The target is a tail terminator protein from Alistipes, possibly just one domain of it.

Target sequence: MNEVLIELIGRLRERMPELSLIDEDYGQLETDAGDQYPVTFPCVLLSGLTVQWEEMGAMPANIQRGTAEMTVRLGIDCYDDTHAGSGTTDRIADRARLLRRLTDCLHGYRPRGSLEPVKRVRSRPVTTAYGVKVYETTYRWRMTERLAETS

Starting minibinder, 63 residues: PLNWLDLTREQRRELYRRMLEGPTPETLAIYQAGARAADREGKAAMRREVTEIHREVRAEQAQ

Computed backbone of the complex, before any changes:
């Protein structure tokens, strides 16, 4: 599980150099949570990485199959958008472009051990707290993991 | 107690650089003290400044 997380962070760093911070989600964007960590923007926070492992069938004992699900949060600081264009439409377009690049980076990607590409399965309405807009998207894929062989 | 708002810009940059290598309870406490003392507008200014500092440090490291 940690290996997949590291791989996804590496892909985001390589494909999206405009992201200032890529990290695990410790609650950095919750109410007043930004008071505890020096979060920089735009940021991507990875949270909710879970795997539901399947009961073993005809597979070798050291191989497991599961369904992985991960929630990704994109944070954009919009409090004083001094770099915005001349109006609201330009600001919306800039955010939409960034969210689209994030989606394109993850949707269709095949991390190590995946049986299918990562697929976007849920998008929540954008939330705004203290001038920070947060987009939350959930991804799902099937994967295998090879364990140490016995004997 | 030392807090982020009492630091110079140069001190903030150096503290942030240290945090990038590995935040510690001590370095985080300095940032947190500043954040707790700031009002909503001050917190937004802190976020903007840290983002600027981050960009500066990354640009320096890319040389």
């Amino acid at each position: 599980m940690n290996e997949v997380l590291i791989e996804l962070i590496g892909r985001l760093r390589e494909r999206m150099p405009e992201l200032s911070l890529i990290d695990e989600d410790y609650g950095q964007l919750e109410t007043d949570a930004g008071d505890q960590y020096p979060v920089t923007f735009p940021c991507v926070l990875l949270s909710g990485l879970t795997v539901q492992w399947e009961e073993m069938g005809a597979m070798p004992a050291n191989i497991q199959r599961g369904t992985a699900e991960m929630t990704v949060r994109l944070g954009i600081d919009c409090y004083d958008d001094t770099h915005a264009g001349s109006g609201t439409t330009d600001r919306i377009a800039d955010r939409a472009r960034l969210l689209r690049r994030l989606t394109d980076c993850l949707h269709g990607y095949r991390p190590r051990g995946s049986l299918e590409p990562v697929k976007r399965v849920r998008s929540r309405p954008v939330t705004t707290a203290y001038g920070v807009k947060v987009y939350e998207t959930t991804y799902r894929w099937r994967m295998t993991e090879r364990l140490a062989e016995t004997s | 107690p030392l807090n982020w708002l009492d630091l110079t810009r140069e001190q903030r940059r150096e503290l942030y650089r240290r945090m990038l290598e590995g935040p510690t309870p001590e370095t985080l406490a300095i940032y947190q003290a500043g954040a707790r003392a700031a009002d909503r507008e001050g917190k937004a200014a802190m976020r903007r400044e840290v983002t600027e500092i981050h960009r500066e440090v990354r640009a320096e490291q890319a040389q």

The site is mostly loop: target L19 and S20, a stretch from Q28 to P42, and Y79, D80 and Y130, with D77 and V132 on strands. All structures and binding effects here are computed, not measured. Each trial mutates the parent, the best design so far. Mutated positions are always the binder's, and the residues they touch are the target's.

Trial 1 changes A to R at position 35, in helix 2, and E to P at position 41, in helix 3. The alanine packs on D35, while the glutamate only grazes Y79. The variant is predicted to be strongly stabilizing for binding and becomes the parent. The arginine forms salt bridges with D32 and D35 and hydrogen bonds to the backbone of A33 and G34; the proline still only grazes Y79. A long, positive side chain plausibly suits this acidic loop, though the two mutations are not separated here.

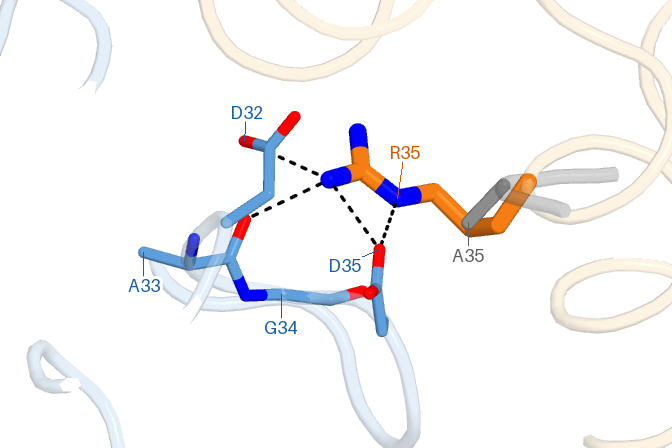
A to R at position 35 beside target D32, A33, G34 and D35, with the old side chain gray, the new one orange and target residues blue. In every panel, a dashed line is a polar contact in that particular model; some don't hold up in repeat predictions, and the text doesn't count them.

Trial 2 changes R to P at position 58, late in helix 3, where the arginine hydrogen bonds to the backbone of P17. Against the parent, the predicted binding outcome is a large loss. No reliable pose emerges. Proline cannot donate that bond and may also distort the helix.

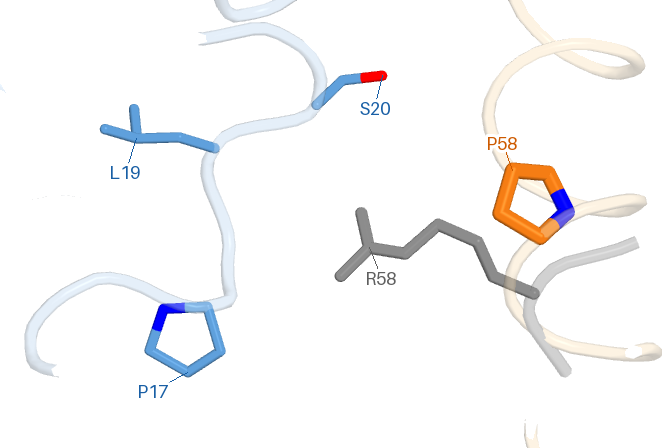
R to P at position 58, laid onto the parent's pose, near target P17, L19 and S20.

Trial 3 changes Y to A at position 31, R to L at 35, K to V at 43 and T to Q at 51. The tyrosine lies against G34, Y37 and P38, the arginine and lysine both pair with D35, and the threonine bonds to the F41 backbone. Predicted affinity is sharply down, and the model cannot place the binder with confidence. Losing an aromatic ring and two positive charges could explain this, but no single mutation can be blamed.

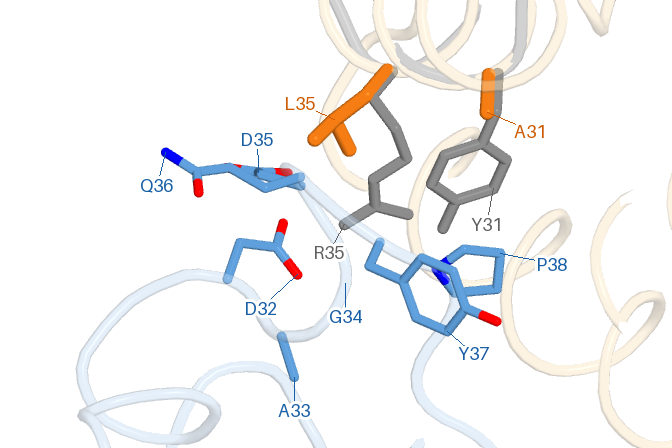
R to L at position 35 and Y to A at 31, laid onto the parent's pose, with target D32 through P38.

Trial 4 changes R to Y at position 35, where the arginine engages D32 through D35. The verdict is strongly destabilizing for predicted binding. The tyrosine packs only on Q36, and binder Y31 loses its hold on G34. Bulk alone apparently cannot replace arginine's charge and multiple hydrogen bond donors.

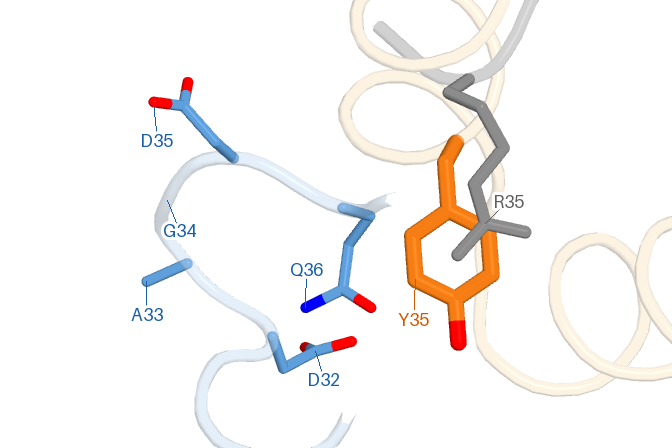
R to Y at position 35 with target D32 through Q36.

Trial 5 changes Q to N at position 32, in helix 2. The glutamine packs on Q36 and bonds to its backbone. The computed outcome is a gain, and this variant is the new parent. Asparagine keeps both contacts and adds packing on D35. Binder Y16 gains T40, although binder Y31 lets go of G34 and Y37. The shorter amide may fit the loop more closely while preserving the hydrogen bond.

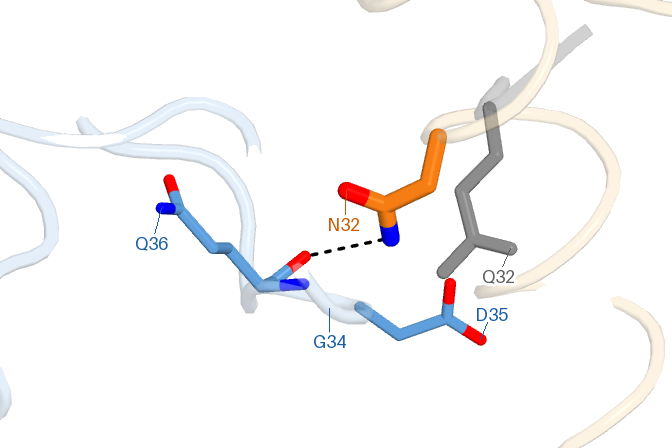
Q to N at position 32 with target G34, D35 and Q36.

Trial 6 changes Y to I at position 31, R to A at 35, R to H at 48 and V to T at 50. In the parent these residues respectively pack on P38, bond to D32 and G34, pair with D80 and pack on T40. Modelled affinity falls steeply, with no dependable pose. Two salt bridges are removed and two packing residues altered together, so the cause may be shared.

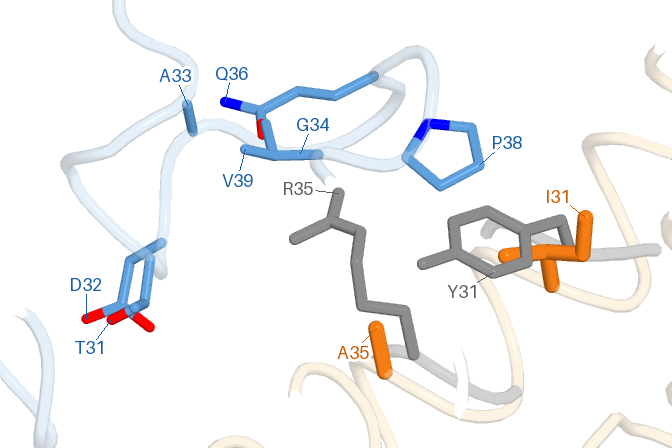
R to A at position 35 and Y to I at 31, near target D32, G34, Q36 and P38.

Trial 7 changes Y to V at position 16, R to W at 47, H to V at 54 and R to Y at 55. The tyrosine covers P38 and T40. Binder R47 pairs with D77, packs on F41 and V132 and bonds to the Y130 backbone; the histidine bonds to S20, and binder R55 brushes F41. The set is predicted to be heavily destabilizing, and the pose becomes uncertain. Valine probably covers too little surface, and tryptophan cannot form the salt bridge.

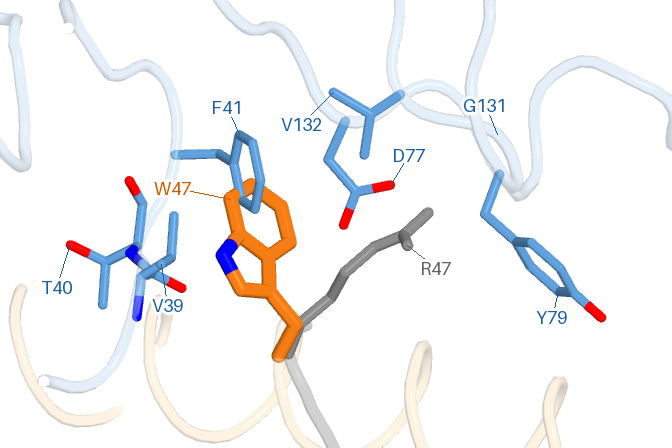
R to W at position 47, laid onto the parent's pose, near target F41, D77, Y79 and V132.

Trial 8 changes E to A at position 10, a helix 1 residue with no lasting target contact. The predicted outcome is a wash, and the parent stays. Alanine makes no steady contact either, as expected away from the interface.

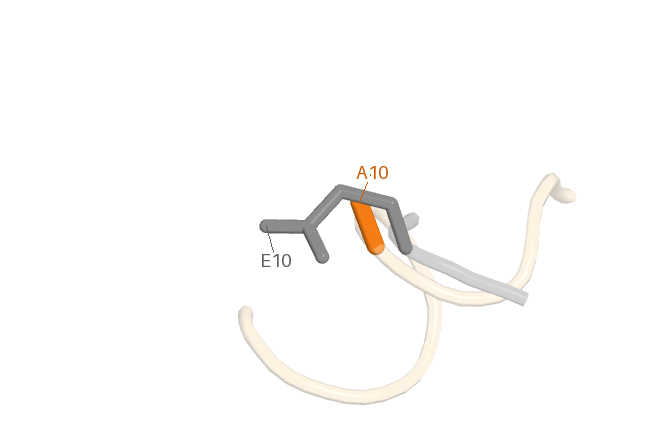
E to A at position 10, with no target residue close enough to draw.

Trial 9 changes M to E at position 19, in helix 1, where the methionine packs on P38. Computed affinity is far down. The glutamate finds no steady partner, and binder Y16 loses both P38 and T40. A charge is probably a poor match for the nonpolar proline ring.

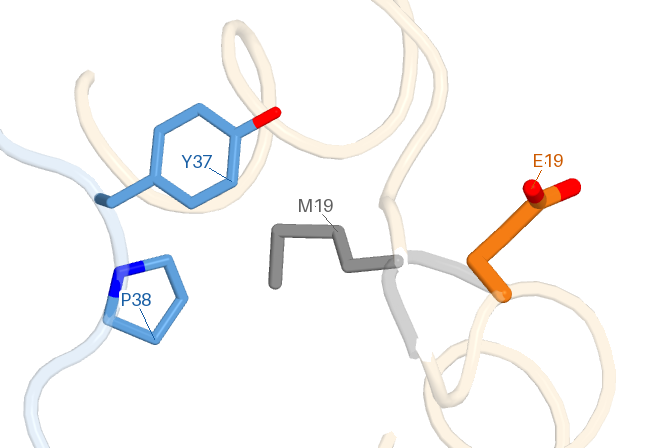
M to E at position 19 with target Y37 and P38.

Trial 10 changes R to K at positions 35, 47 and 48, and R to D at 55. The first three arginines pair with D32, D77 and D80 respectively, and the fourth is at the edge of F41. The predicted effect is severely destabilizing, leaving no credible pose. Lysine keeps the charge but offers fewer hydrogen bonds, which may matter, although the added aspartate could also be responsible.

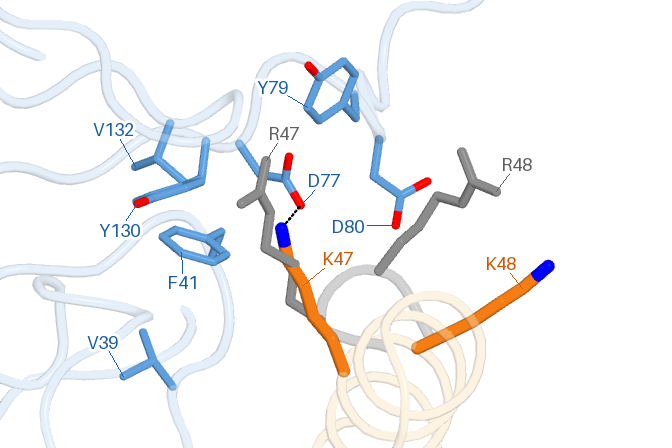
R to K at positions 47 and 48, near target F41, D77, Y79, D80 and Y130.

Trial 11 changes M to I at position 19 and A to L at 44, in helix 3. The old residues pack on P38 and Y79 respectively. Relative to the parent, the predicted outcome is a gain, and both mutations are carried forward. Isoleucine touches Y37 as well as P38, and leucine rests on Y130. Binder R55 gains a salt bridge with D77, while binder R35 loses its bridge with D32. Better hydrophobic cover of the two tyrosines is a likely reason, though neither mutation is tested alone.

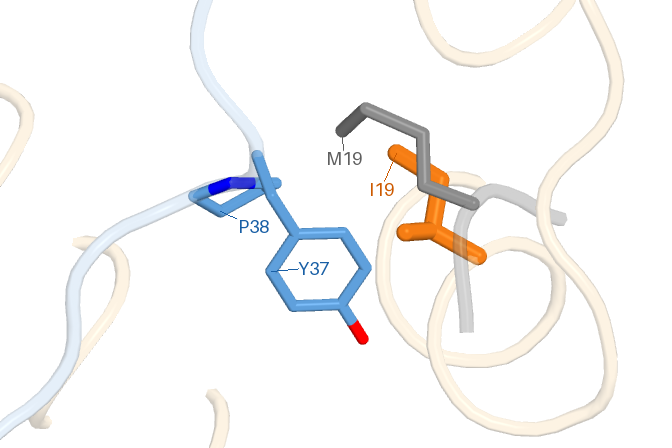
M to I at position 19 with target Y37 and P38.

Trial 12 changes N to V at position 32, where the asparagine packs on D35 and bonds to the Q36 backbone. Predicted affinity drops sharply. Valine merely packs on Q36, the pose shifts, and binder R36 loses its salt bridge with D35. Glutamine and asparagine both make the backbone bond, so the amide probably helps seat helix 2.

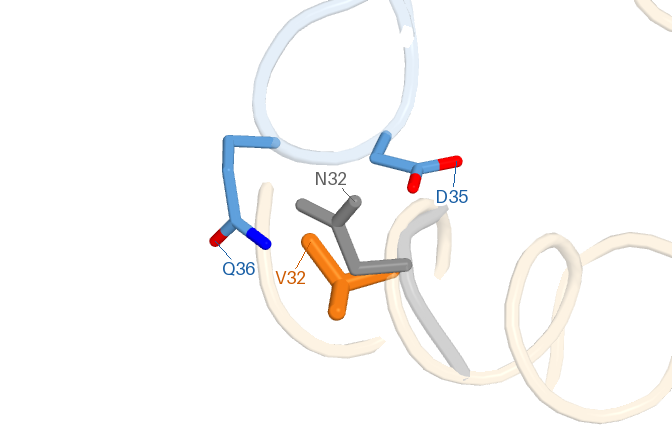
N to V at position 32, with the parent laid onto the new pose, beside target D35 and Q36.

Trial 13 changes R to K at position 40 and T to D at 51, both in helix 3. The arginine pairs with D32 and bonds to Y130; the threonine packs on T40 and F41 and bonds to the F41 backbone. The pair is predicted to be neutral for binding and is not kept. Lysine retains Y130 and trades D32 for packing on T31. Aspartate retains the F41 bond but sits near the like charge of D77. The preserved hydrogen bonds may explain the tolerance.

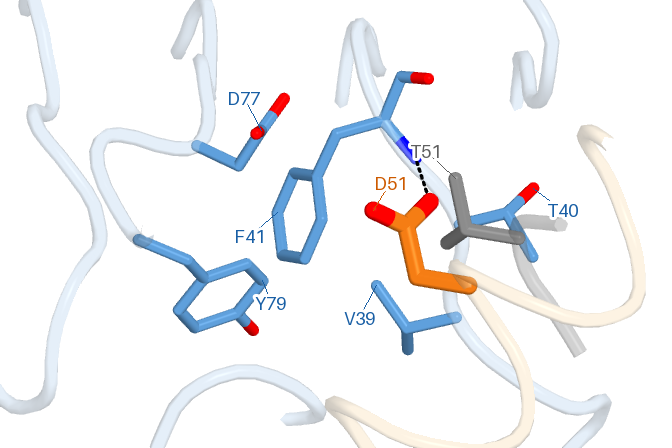
T to D at position 51, near target T40, F41 and D77.

Trial 14 changes Y to K at position 16, I to V at 19, L to K at 20 and T to E at 51. The first two cover Y37, P38 and T40 between them, the leucine skims Y37, and the threonine holds F41. The computed outcome is a heavy loss, without a trustworthy pose. Two lysines and a smaller valine probably spoil the hydrophobic face of helix 1, and the glutamate may be repelled by D77.

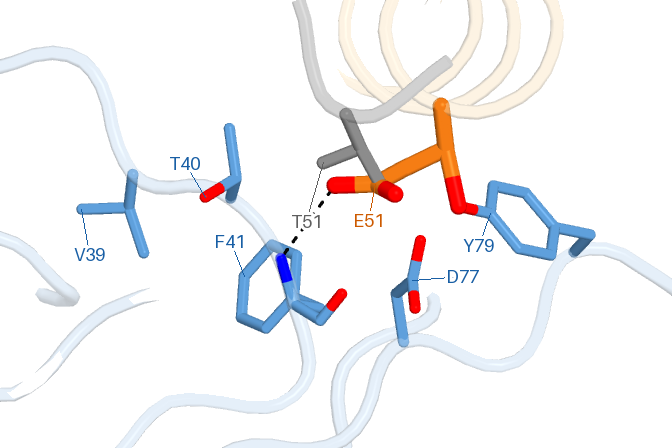
T to E at position 51, near target T40, F41 and D77.

Trial 15 changes R to G at position 35, R to E at 36, R to L at 40 and R to D at 47. Binder R35 bonds to the backbone of D32 and G34, binder R36 and R40 pair with D35 and D32 respectively, and binder R47 touches Q28, Q36 and V39. Modelled affinity is far down, and no pose is convincing. Replacing four positive charges, two of them with acids, likely works against this acidic surface.

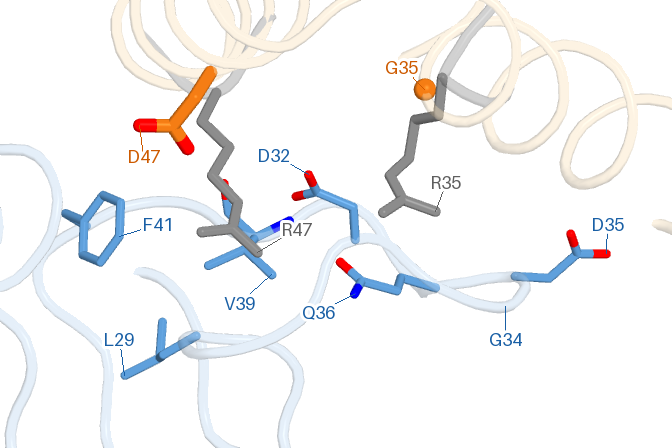
R to D at position 47 and R to G at 35, laid onto the parent's pose, near target D32, G34, D35, Q36 and V39.

Trial 16 changes R to Y at position 48, in helix 3, where the arginine packs on Y79. The variant is neutral for predicted binding, so the parent stands. Tyrosine packs on D77 and Y79 and bonds to the backbone of Y130 and G131. These extra contacts bring no clear benefit, but they suggest that this position can manage without a charge.

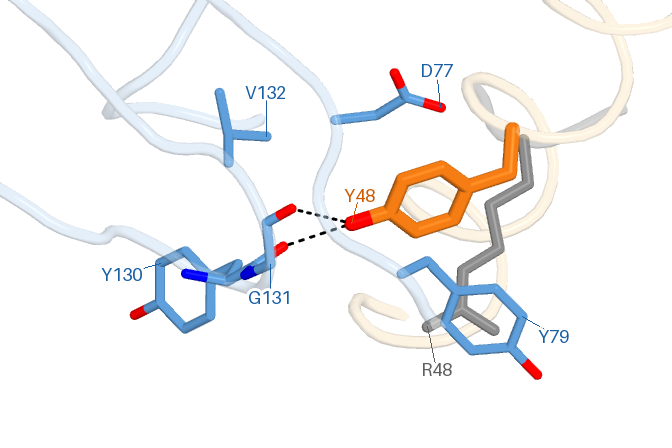
R to Y at position 48 with target D77, Y79, Y130, G131 and V132.

Trial 17 changes R to A at position 35. In this parent the arginine bonds to the backbone of D32 and G34 and packs on Q36. The predicted outcome is a large loss. Alanine makes no steady contact, and a new salt bridge from binder R48 to D80 does not compensate. This isolates the arginine's value and, since it has no salt bridge here, suggests that its backbone hydrogen bonds matter.

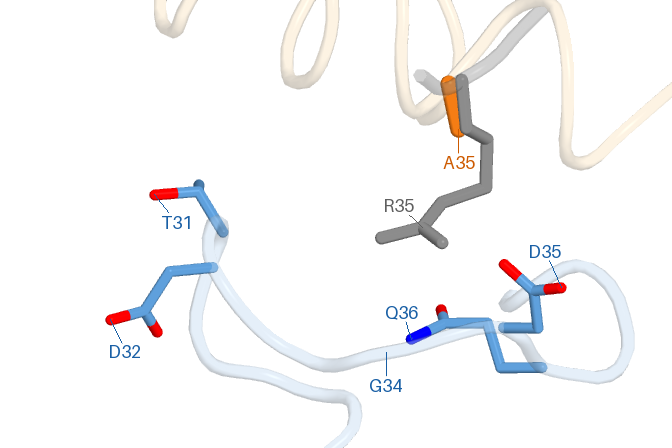
R to A at position 35 with target T31, D32, G34, D35 and Q36.

Trial 18 changes L to E at position 2, T to N at 27, H to Y at 54 and V to I at 57. Only the histidine has steady contacts, packing on S20 and T40. Predicted affinity is up, and all four mutations are kept. Tyrosine packs on the same two residues, while the other three remain out of contact. Binder R48 gains a salt bridge with D80, and binder R55 a bond to the F41 backbone. The larger ring may fit better, but the contacts do not settle which mutation helps.

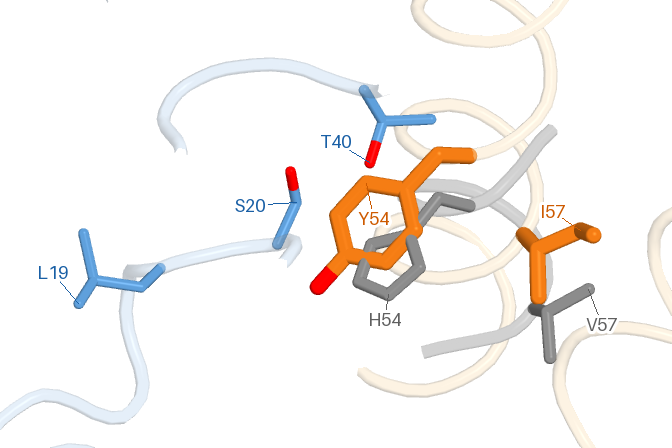
H to Y at position 54 and V to I at 57, with target L19, S20 and T40.

The trial 18 variant is the best overall, with a confidently modelled interface and predicted binding far better than the start. It carries the mutations of trials 1, 5, 11 and 18.

Final sequence: PENWLDLTREQRRELYRRILEGPTPENLAIYNAGRRAADRPGKLAMRREVTEIYREIRAEQAQ

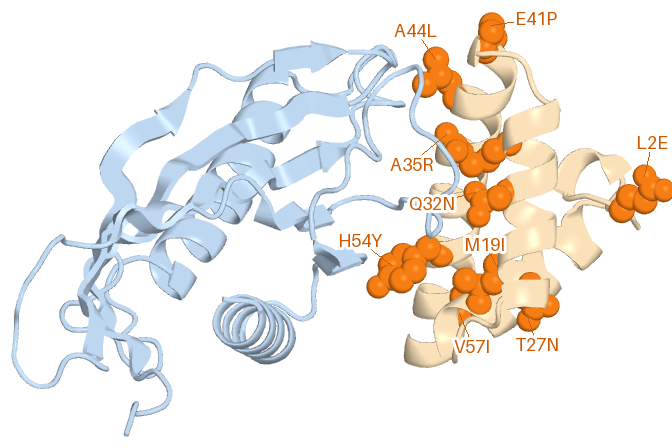
The whole final complex, with the target pale blue, the binder pale orange and side chains that differ from the start as orange spheres.

The predictions favor a binder that hydrogen bonds to the backbone of the target's acidic loop and covers the nonpolar patch beside it. The clearest preferences are arginine at binder position 35, reaching target G34 and Q36; an amide at 32, preferably asparagine, for the target Q36 backbone; and a hydrophobic residue at 19 over target Y37 and P38. Binder Y16, L28 and Y31 complete that cover, and binder R36 pairs with target D35.

Along helix 3, the favored design puts leucine at 44 on target Y130, arginine at 47 on V39 and F41, a hydrogen bonding residue at 51 by the F41 backbone and tyrosine at 54 on S20 and T40. Its arginines at 48 and 55 pair with target D80 and D77. Evidence for these comes mostly from combined mutations, and position 48 also tolerates tyrosine. The predictions argue against alanine or tyrosine at binder position 35, valine at 32, glutamate at 19, proline at 58, and removing several interface arginines at once.